# Editing a minibinder against an ImmA/IrrE family metallo-endopeptidase

The target, from an unclassified Curtobacterium, possibly one domain of the enzyme: MKDLIALAASYGVRIVYCHIDDANGFYDVEDSAVKVDISLTPDEKRSVIAHELGHVHHGHTCGGVHNSRIERQARAYAAYLLVHPIDYAAAERVSADAFHIAEELGVTVELIDDYRAMCIQRLGERTYGRSPRGHLTNDLARALS

The 87-residue starting binder: SNWSSAKQEEMEERVGKKAIERMKEHNIKSMSKEELLKLGEKYFKQGFPEFIAEEKVDLSKYVLQLILNQALYMFLDVVEDAYDLAQ

Predicted starting complex, target first:
């Protein structure tokens, strides 16, 4: 949790717990805050925060339209943030059950499913996202221009 | 067993940068997005075992494959972003 708070701060974003009727969380652009439903479990809170930071990281702030590409990028970013390959492999060695691994790593089962999809995903099923902090992206883009 | 977040970031930066340098040796301005992604995948996969050998990383083949697949997914996002920015 502390690492997610620090990452959010690096984007100028606060983490706010409140009651939310219609969602587990969302990024409030005007308040510069990721808002998370306070009734969620600790594992759900971590997973929701990482997901919303995926939207912040990719710049998914305009219009509020969530298509499959935008959501896939945020899910992949959350899995990247929360699942270390060594920790995943250690948990899987005890049991390959996704529920077991999710409990061991302190994340949701859905996030483990997302991590598995990322590690098996084939070339050509990628989606596009913007990364304003990607110096490698800018370097390659200059060479392509 | 000593694969930290810092080591992951170092690998991604060094392997990614070297892959981009190698890609630049081609006529990449004329490539399609699919061709560019395949080239990026090729060089990232080439540089990863070089990094592992240079750093004398002692991890199982399965764990190394997980590390590679995750990092490659994120690197190909870099390549795709660069292509779209250049359009």
């Amino acid at each position: 949790m502390k690492d997610l708070i620090a990452l959010a701060a690096s984007y100028g974003v606060r983490i706010v717990y409140c009651h939310i009727d219609d969602a587990n969380g969302f990024y409030d652009v005007e308040d510069s805050a990721v808002k998370v439903d306070i009734s969620l479990t600790p594992d759900e809170k971590r997973s929701v925060i990482a997901h919303e930071l995926g939207h912040v990281h990719h710049g998914h702030t305009c219009g509020g339209v969530h298509n499959s590409r935008i959501e896939r990028q945020a899910r992949a970013y959350a899995a990247y943030l929360l699942v270390h390959p060594i920790d995943y492999a250690a948990a899987e060695r005890v049991s390959a059950d996704a529920f077991h691994i999710a409990e061991e790593l302190g994340v949701t089962v859905e996030l483990i499913d997302d991590y598995r999809a990322m590690c098996i995903q084939r070339l050509g099923e990628r989606t596009y996202g913007r990364s304003p902090r990607g110096h490698l992206t800018n370097d390659l883009a200059r060479a392509l221009s | 067993s000593n694969w930290s977040s810092a080591k992951q970031e170092e690998m991604e930066e060094r392997v990614g940068k070297k892959a981009i340098e190698r890609m630049k040796e081609h006529n990449i301005k004329s490539m399609s997005k699919e061709e560019l992604l395949k080239l990026g995948e090729k060089y990232f996969k080439q540089g990863f075992p070089e990094f592992i050998a240079e750093e004398k990383v002692d991890l199982s083949k399965y764990v190394l494959q997980l590390i590679l697949n995750q990092a490659l997914y994120m690197f190909l996002d870099v390549v795709e972003d660069a292509y779209d920015l250049a359009q």

Initially, binder helix 3 lies across target Tyr80, Pro85, Met118 and Cys119, and joins helix 1 against target Leu136 and Leu140. Every structure and binding outcome here is computed, not measured.

Each trial edits the reference, the best design so far. Edits carry forward only where stated.

## Trial 1

Leu66Pro and Ala82Phe alter helix 3, where leucine touches target Tyr88 and alanine nestles against target Thr137, Leu140 and Ala141. The pair is predicted to diminish binding sharply. No reliable pose emerges. Proline may disrupt the helix, or phenylalanine may crowd its neighbours.

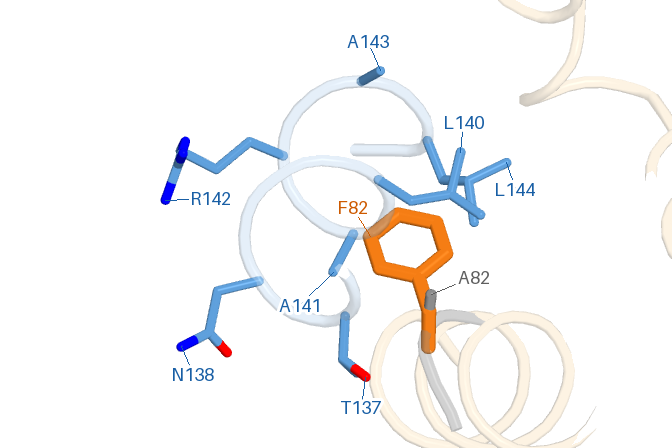
Ala82Phe overlaid on the reference pose near target Thr137, Leu140 and Ala141, with the old side chain gray, the new orange and the target blue. Only one of the repeated predictions is pictured each time, with dashes for its possible hydrogen bonds; the discussion ignores those that don't recur across predictions.

## Trial 2

Ile28Leu changes a loop residue touching target Ala143 and Leu144; Asn69Arg replaces a hydrogen-bond partner of target Cys119's backbone. Predicted binding diminishes. Leucine keeps only Leu144, and arginine touches Cys119 without the bond. Either loss could matter.

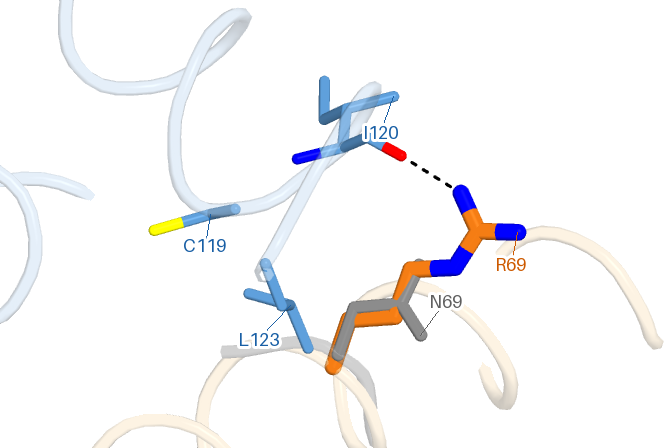
Asn69Arg beside target Cys119, Ile120 and Leu123.

## Trial 3

Leu66Val shortens the residue on target Tyr88, and Leu85Val one grazing target Thr137, Asn138 and Ala141. Together they are predicted to diminish binding greatly. The pose shifts, putting binder Val66 on target Leu81 and binder Val85 on Ala141. Valine's shorter reach and weaker helix preference may both contribute.

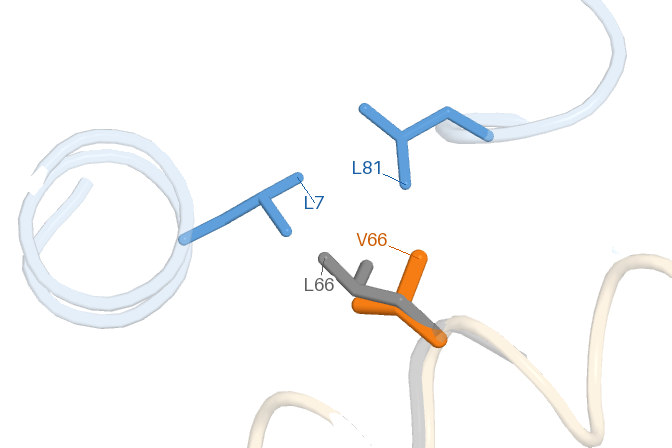
Leu66Val near target Leu7 and Leu81, with the old binder overlaid on the new pose.

## Trial 4

Leu76Arg puts a charge where helix 3 touches target Leu123. This is predicted to diminish binding. Arginine meets target Gly124 instead, and binder Gln70 loses its hydrogen bond to target Val83's backbone. A long, charged side chain may unsettle the helix's placement.

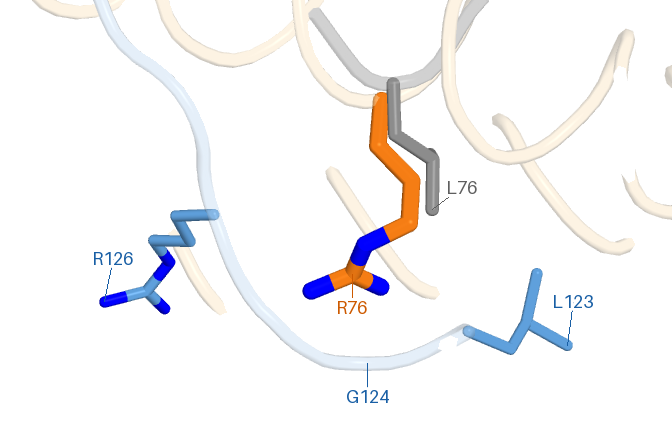
Leu76Arg near target Leu123, Gly124 and Arg126.

## Trial 5

Gln70Tyr enlarges the residue bonded to target Val83 amid target Tyr80, Pro85 and Met118; Val79Asp charges one touching target Leu140. Modelled binding diminishes steeply, leaving no trustworthy pose. Tyrosine may be too large, or aspartate costly to bury against leucine.

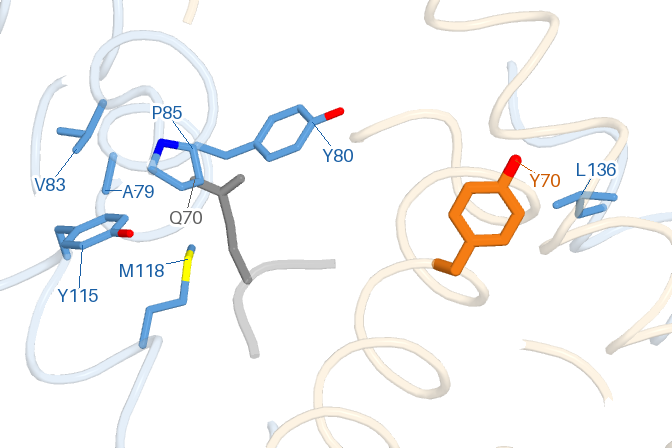
Gln70Tyr on the reference pose, among target Tyr80, Val83, Pro85 and Met118.

## Trial 6

Ser5Glu replaces helix 1's hydrogen-bond partner for target His84, while Val63Ala trims a residue skimming target Ile86 and Ala89. The edits are predicted to diminish binding. Glutamate only brushes target Met1 and His84, alanine stays peripheral, and binder Gln70 loses its backbone partner. The missing hydrogen bonds may be responsible.

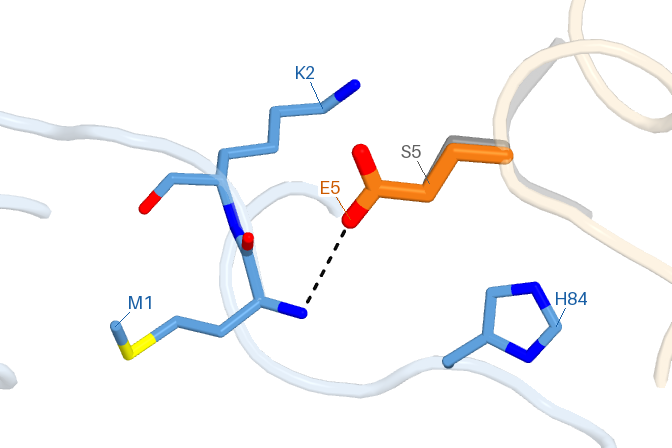
Ser5Glu near target Met1, Lys2 and His84.

## Trial 7

Glu13Ala removes a helix 1 carboxylate hydrogen-bonded to target His135. It is predicted to boost binding, and the variant becomes the reference. Alanine makes no lasting contact, but binder Leu66 now meets target Ile120, binder Met74 target Met118, and binder Glu80 target Arg69. Giving up one polar contact may let helix 3 settle more favorably.

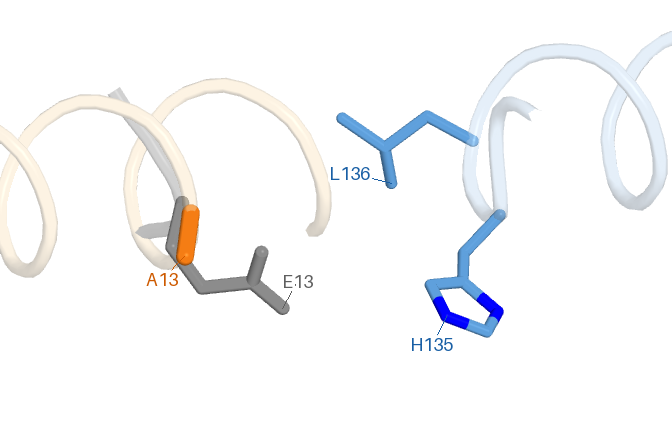
Glu13Ala beside target His135 and Leu136.

## Trial 8

Val63Ala trims the light contact with target Ile86 and Ala89, and Val78Glu replaces a residue resting on target Leu136 and Thr137. Predicted binding holds about level. Alanine grazes Ile86 and glutamate finds no steady partner, suggesting that neither valine is essential.

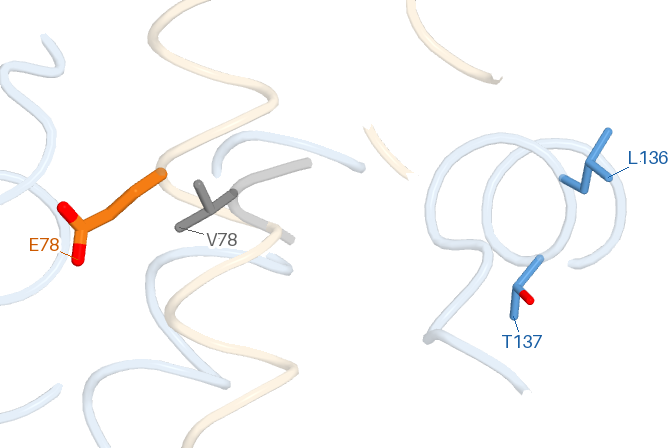
Val78Glu near target Leu136 and Thr137.

## Trial 9

Pro49Ala changes a helix 2 residue with no stable target contact. Asp81Asn neutralizes one that salt-bridges target Arg69 and hydrogen-bonds target Gln73. Little change in binding is predicted. Asparagine only brushes the surface, and binder Glu80 also loses its Arg69 bridge. New contacts with target Arg126 and Tyr128 may compensate.

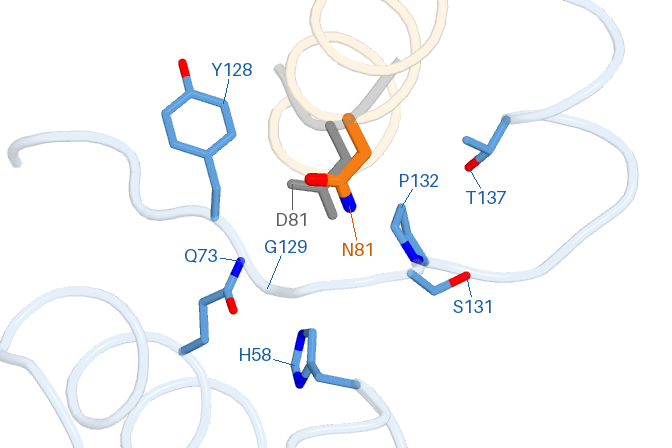
Asp81Asn near target Gln73, Tyr128 and Thr137.

## Trial 10

Ile20Ala shrinks a helix 1 residue touching target Leu136 and Leu140; Glu80Phe replaces an acid paired with target Arg69. Binding is predicted to diminish severely, and the pose becomes uncertain. Lost hydrophobic packing, lost charge pairing or both could explain it.

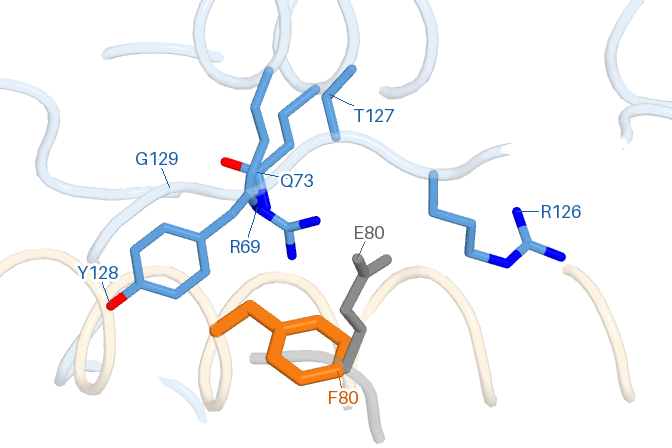
Glu80Phe on the reference pose, near target Arg69, Gln73 and Tyr128.

## Trial 11

Leu76Phe enlarges a residue now resting on target Arg126. The edit diminishes predicted binding. Phenylalanine keeps that contact, but hydrogen bonds from binder Gln70 to target Val83 and binder Tyr73 to target Arg72 disappear. As with arginine, extra bulk here may displace the helix.

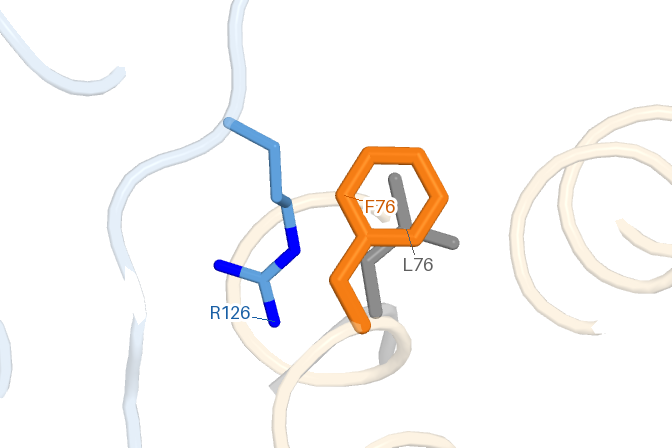
Leu76Phe beside target Arg126.

## Trial 12

Glu12Arg reverses a charge that lies against and hydrogen-bonds target Tyr80; Leu85Phe enlarges a residue on target Ala141. Computed binding is essentially unchanged. Arginine preserves both Tyr80 interactions, while phenylalanine reaches target Pro132. Length and hydrogen bonding may matter more than charge at binder position 12.

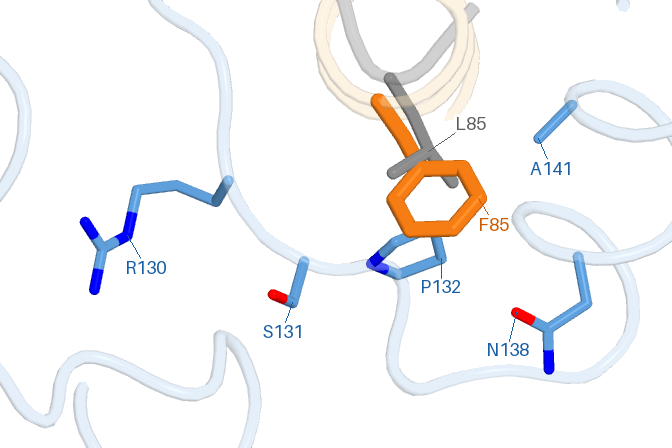
Leu85Phe near target Pro132 and Ala141.

## Trial 13

Glu80Asn, alone, swaps an acid bridging to target Arg69 for a shorter, neutral amide. It is predicted to diminish binding drastically, with no dependable pose. Glutamate's charge or reach probably matters, although trial 9 suggests that this one bridge is not the whole explanation.

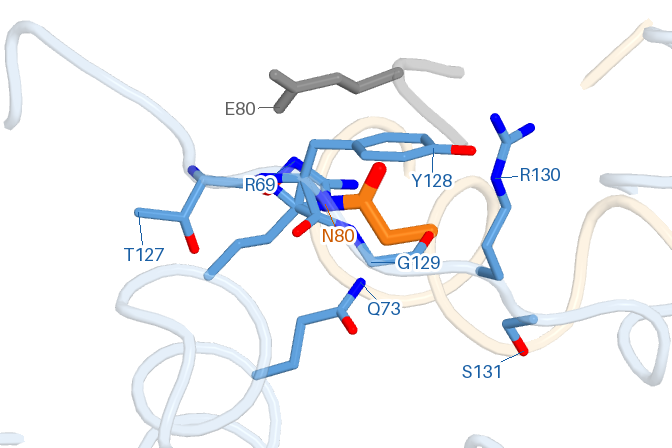
Glu80Asn on the reference pose, near target Arg69, Gln73 and Tyr128.

## Trial 14

Lys17Glu reverses a helix 1 charge grazing target Leu136, and Asp81Ala removes a partner of target Arg69 and Gln73. Expected binding diminishes. Neither new residue holds a contact, and binder Leu66, Met74 and Glu80 lose packing. Since asparagine is tolerated at 81 in trial 9, the cost may come from alanine's lack of polarity or from Lys17Glu.

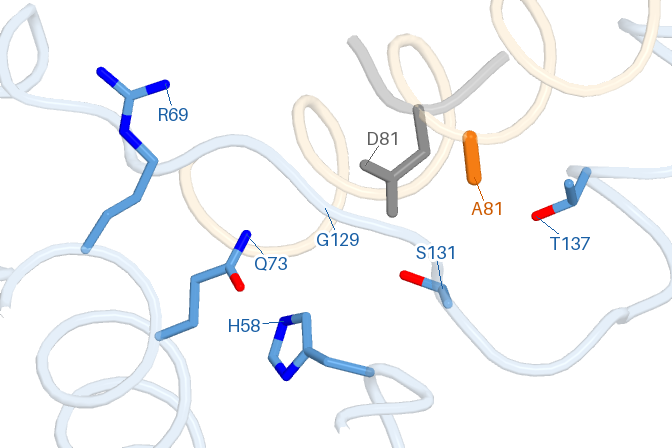
Asp81Ala near target His58, Arg69 and Gln73.

## Trial 15

Gln70His replaces the glutamine touching target Tyr80, Pro85 and Cys119 and bonded to target Val83's backbone. Binding is predicted to stay much the same. Histidine keeps Tyr80 and Pro85 and bonds to Tyr80's backbone instead, apparently an even trade.

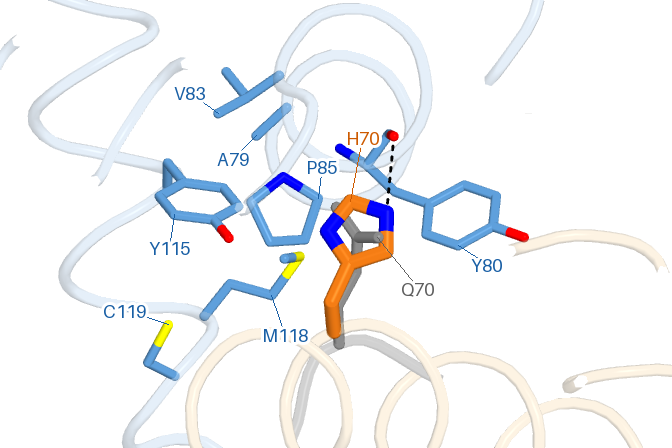
Gln70His among target Tyr80, Val83, Pro85 and Cys119.

## Trial 16

Ser5Glu returns alone, at a serine that now only grazes target His84. Predicted binding scarcely moves. Glutamate touches and hydrogen-bonds His84, but binder Leu66 leaves target Ile120, perhaps cancelling the gain.

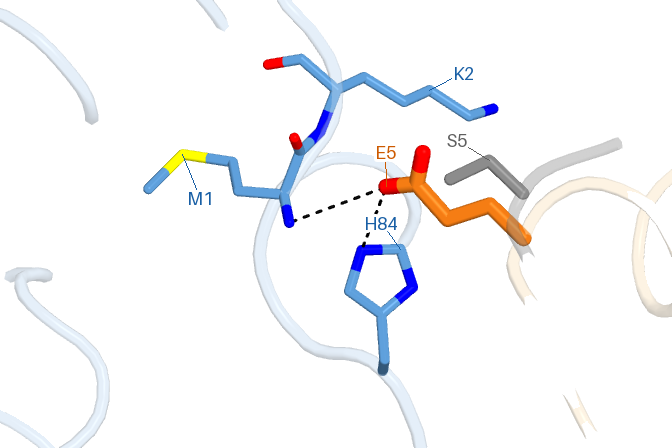
Ser5Glu beside target Met1, Lys2 and His84.

## Trial 17

Gln70His, at the contact with target Tyr80, Val83, Pro85 and Cys119, joins Val78Glu, at the contact with target Leu136 and Thr137. The combination is predicted to boost binding and becomes the reference. In a shifted pose, histidine bonds to Tyr80's backbone and also touches and hydrogen-bonds target Tyr115; glutamate has no steady partner. Histidine alone makes little difference, so releasing valine's contacts may let the ring reach Tyr115.

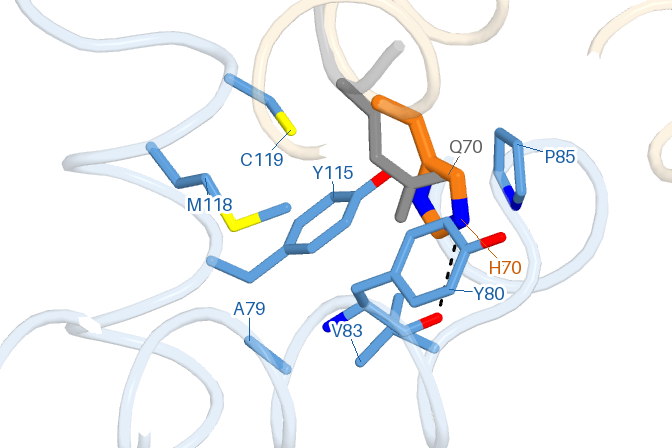
Gln70His among target Tyr80, Pro85 and Tyr115.

## Trial 18

Tyr62Arg replaces a helix 3 tyrosine that lies against and hydrogen-bonds target Glu92 and Arg126. This is predicted to diminish binding heavily, and no credible pose remains. Arginine might pair with Glu92, but it sacrifices the ring and probably repels Arg126.

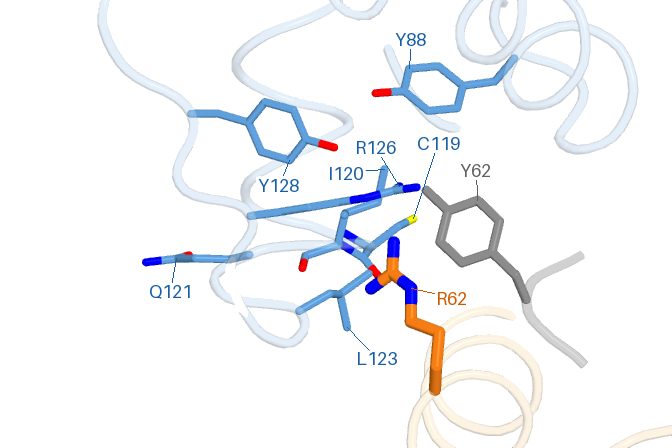
Tyr62Arg on the reference pose, near target Tyr88, Ile120 and Arg126.

## What the target wants

The best design carries Glu13Ala, Gln70His and Val78Glu. It has a confidently modelled interface and is predicted to bind far better than the start.

Its sequence: SNWSSAKQEEMEARVGKKAIERMKEHNIKSMSKEELLKLGEKYFKQGFPEFIAEEKVDLSKYVLQLILNHALYMFLDEVEDAYDLAQ

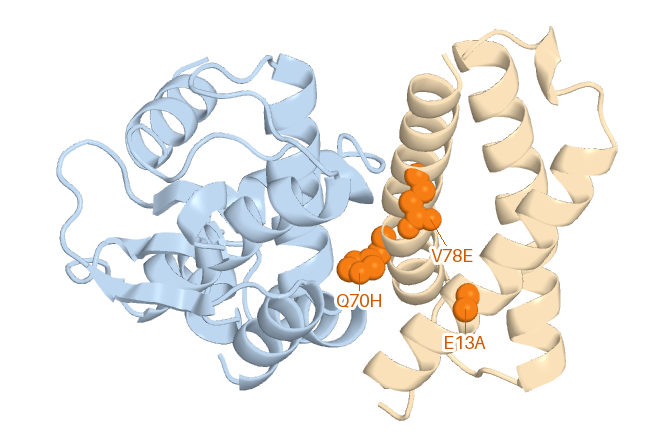
The final complex, with the target pale blue, the binder pale orange and the edited side chains as orange spheres.

The predictions favor an interface carried by binder helix 3. At one end, Tyr62 offers a ring and hydroxyl to target Glu92 and Arg126. In the middle, binder Leu66, Ile67, Tyr73 and Met74 supply packing, while binder Asn69 and His70 hydrogen-bond the target's backbone, the histidine paying off alongside Val78Glu. At the far end, binder acids Asp77, Glu80, Asp81 and Asp84 meet the basic patch of target Arg69 and Arg72, with the clearest evidence for Glu80. On helix 1, alanine is favored over glutamate at 13.

Single edits argue against arginine at binder position 62, arginine or phenylalanine at 76, and asparagine at 80. Paired edits warn, less decisively, against proline or valine at 66, arginine at 69 and tyrosine at 70.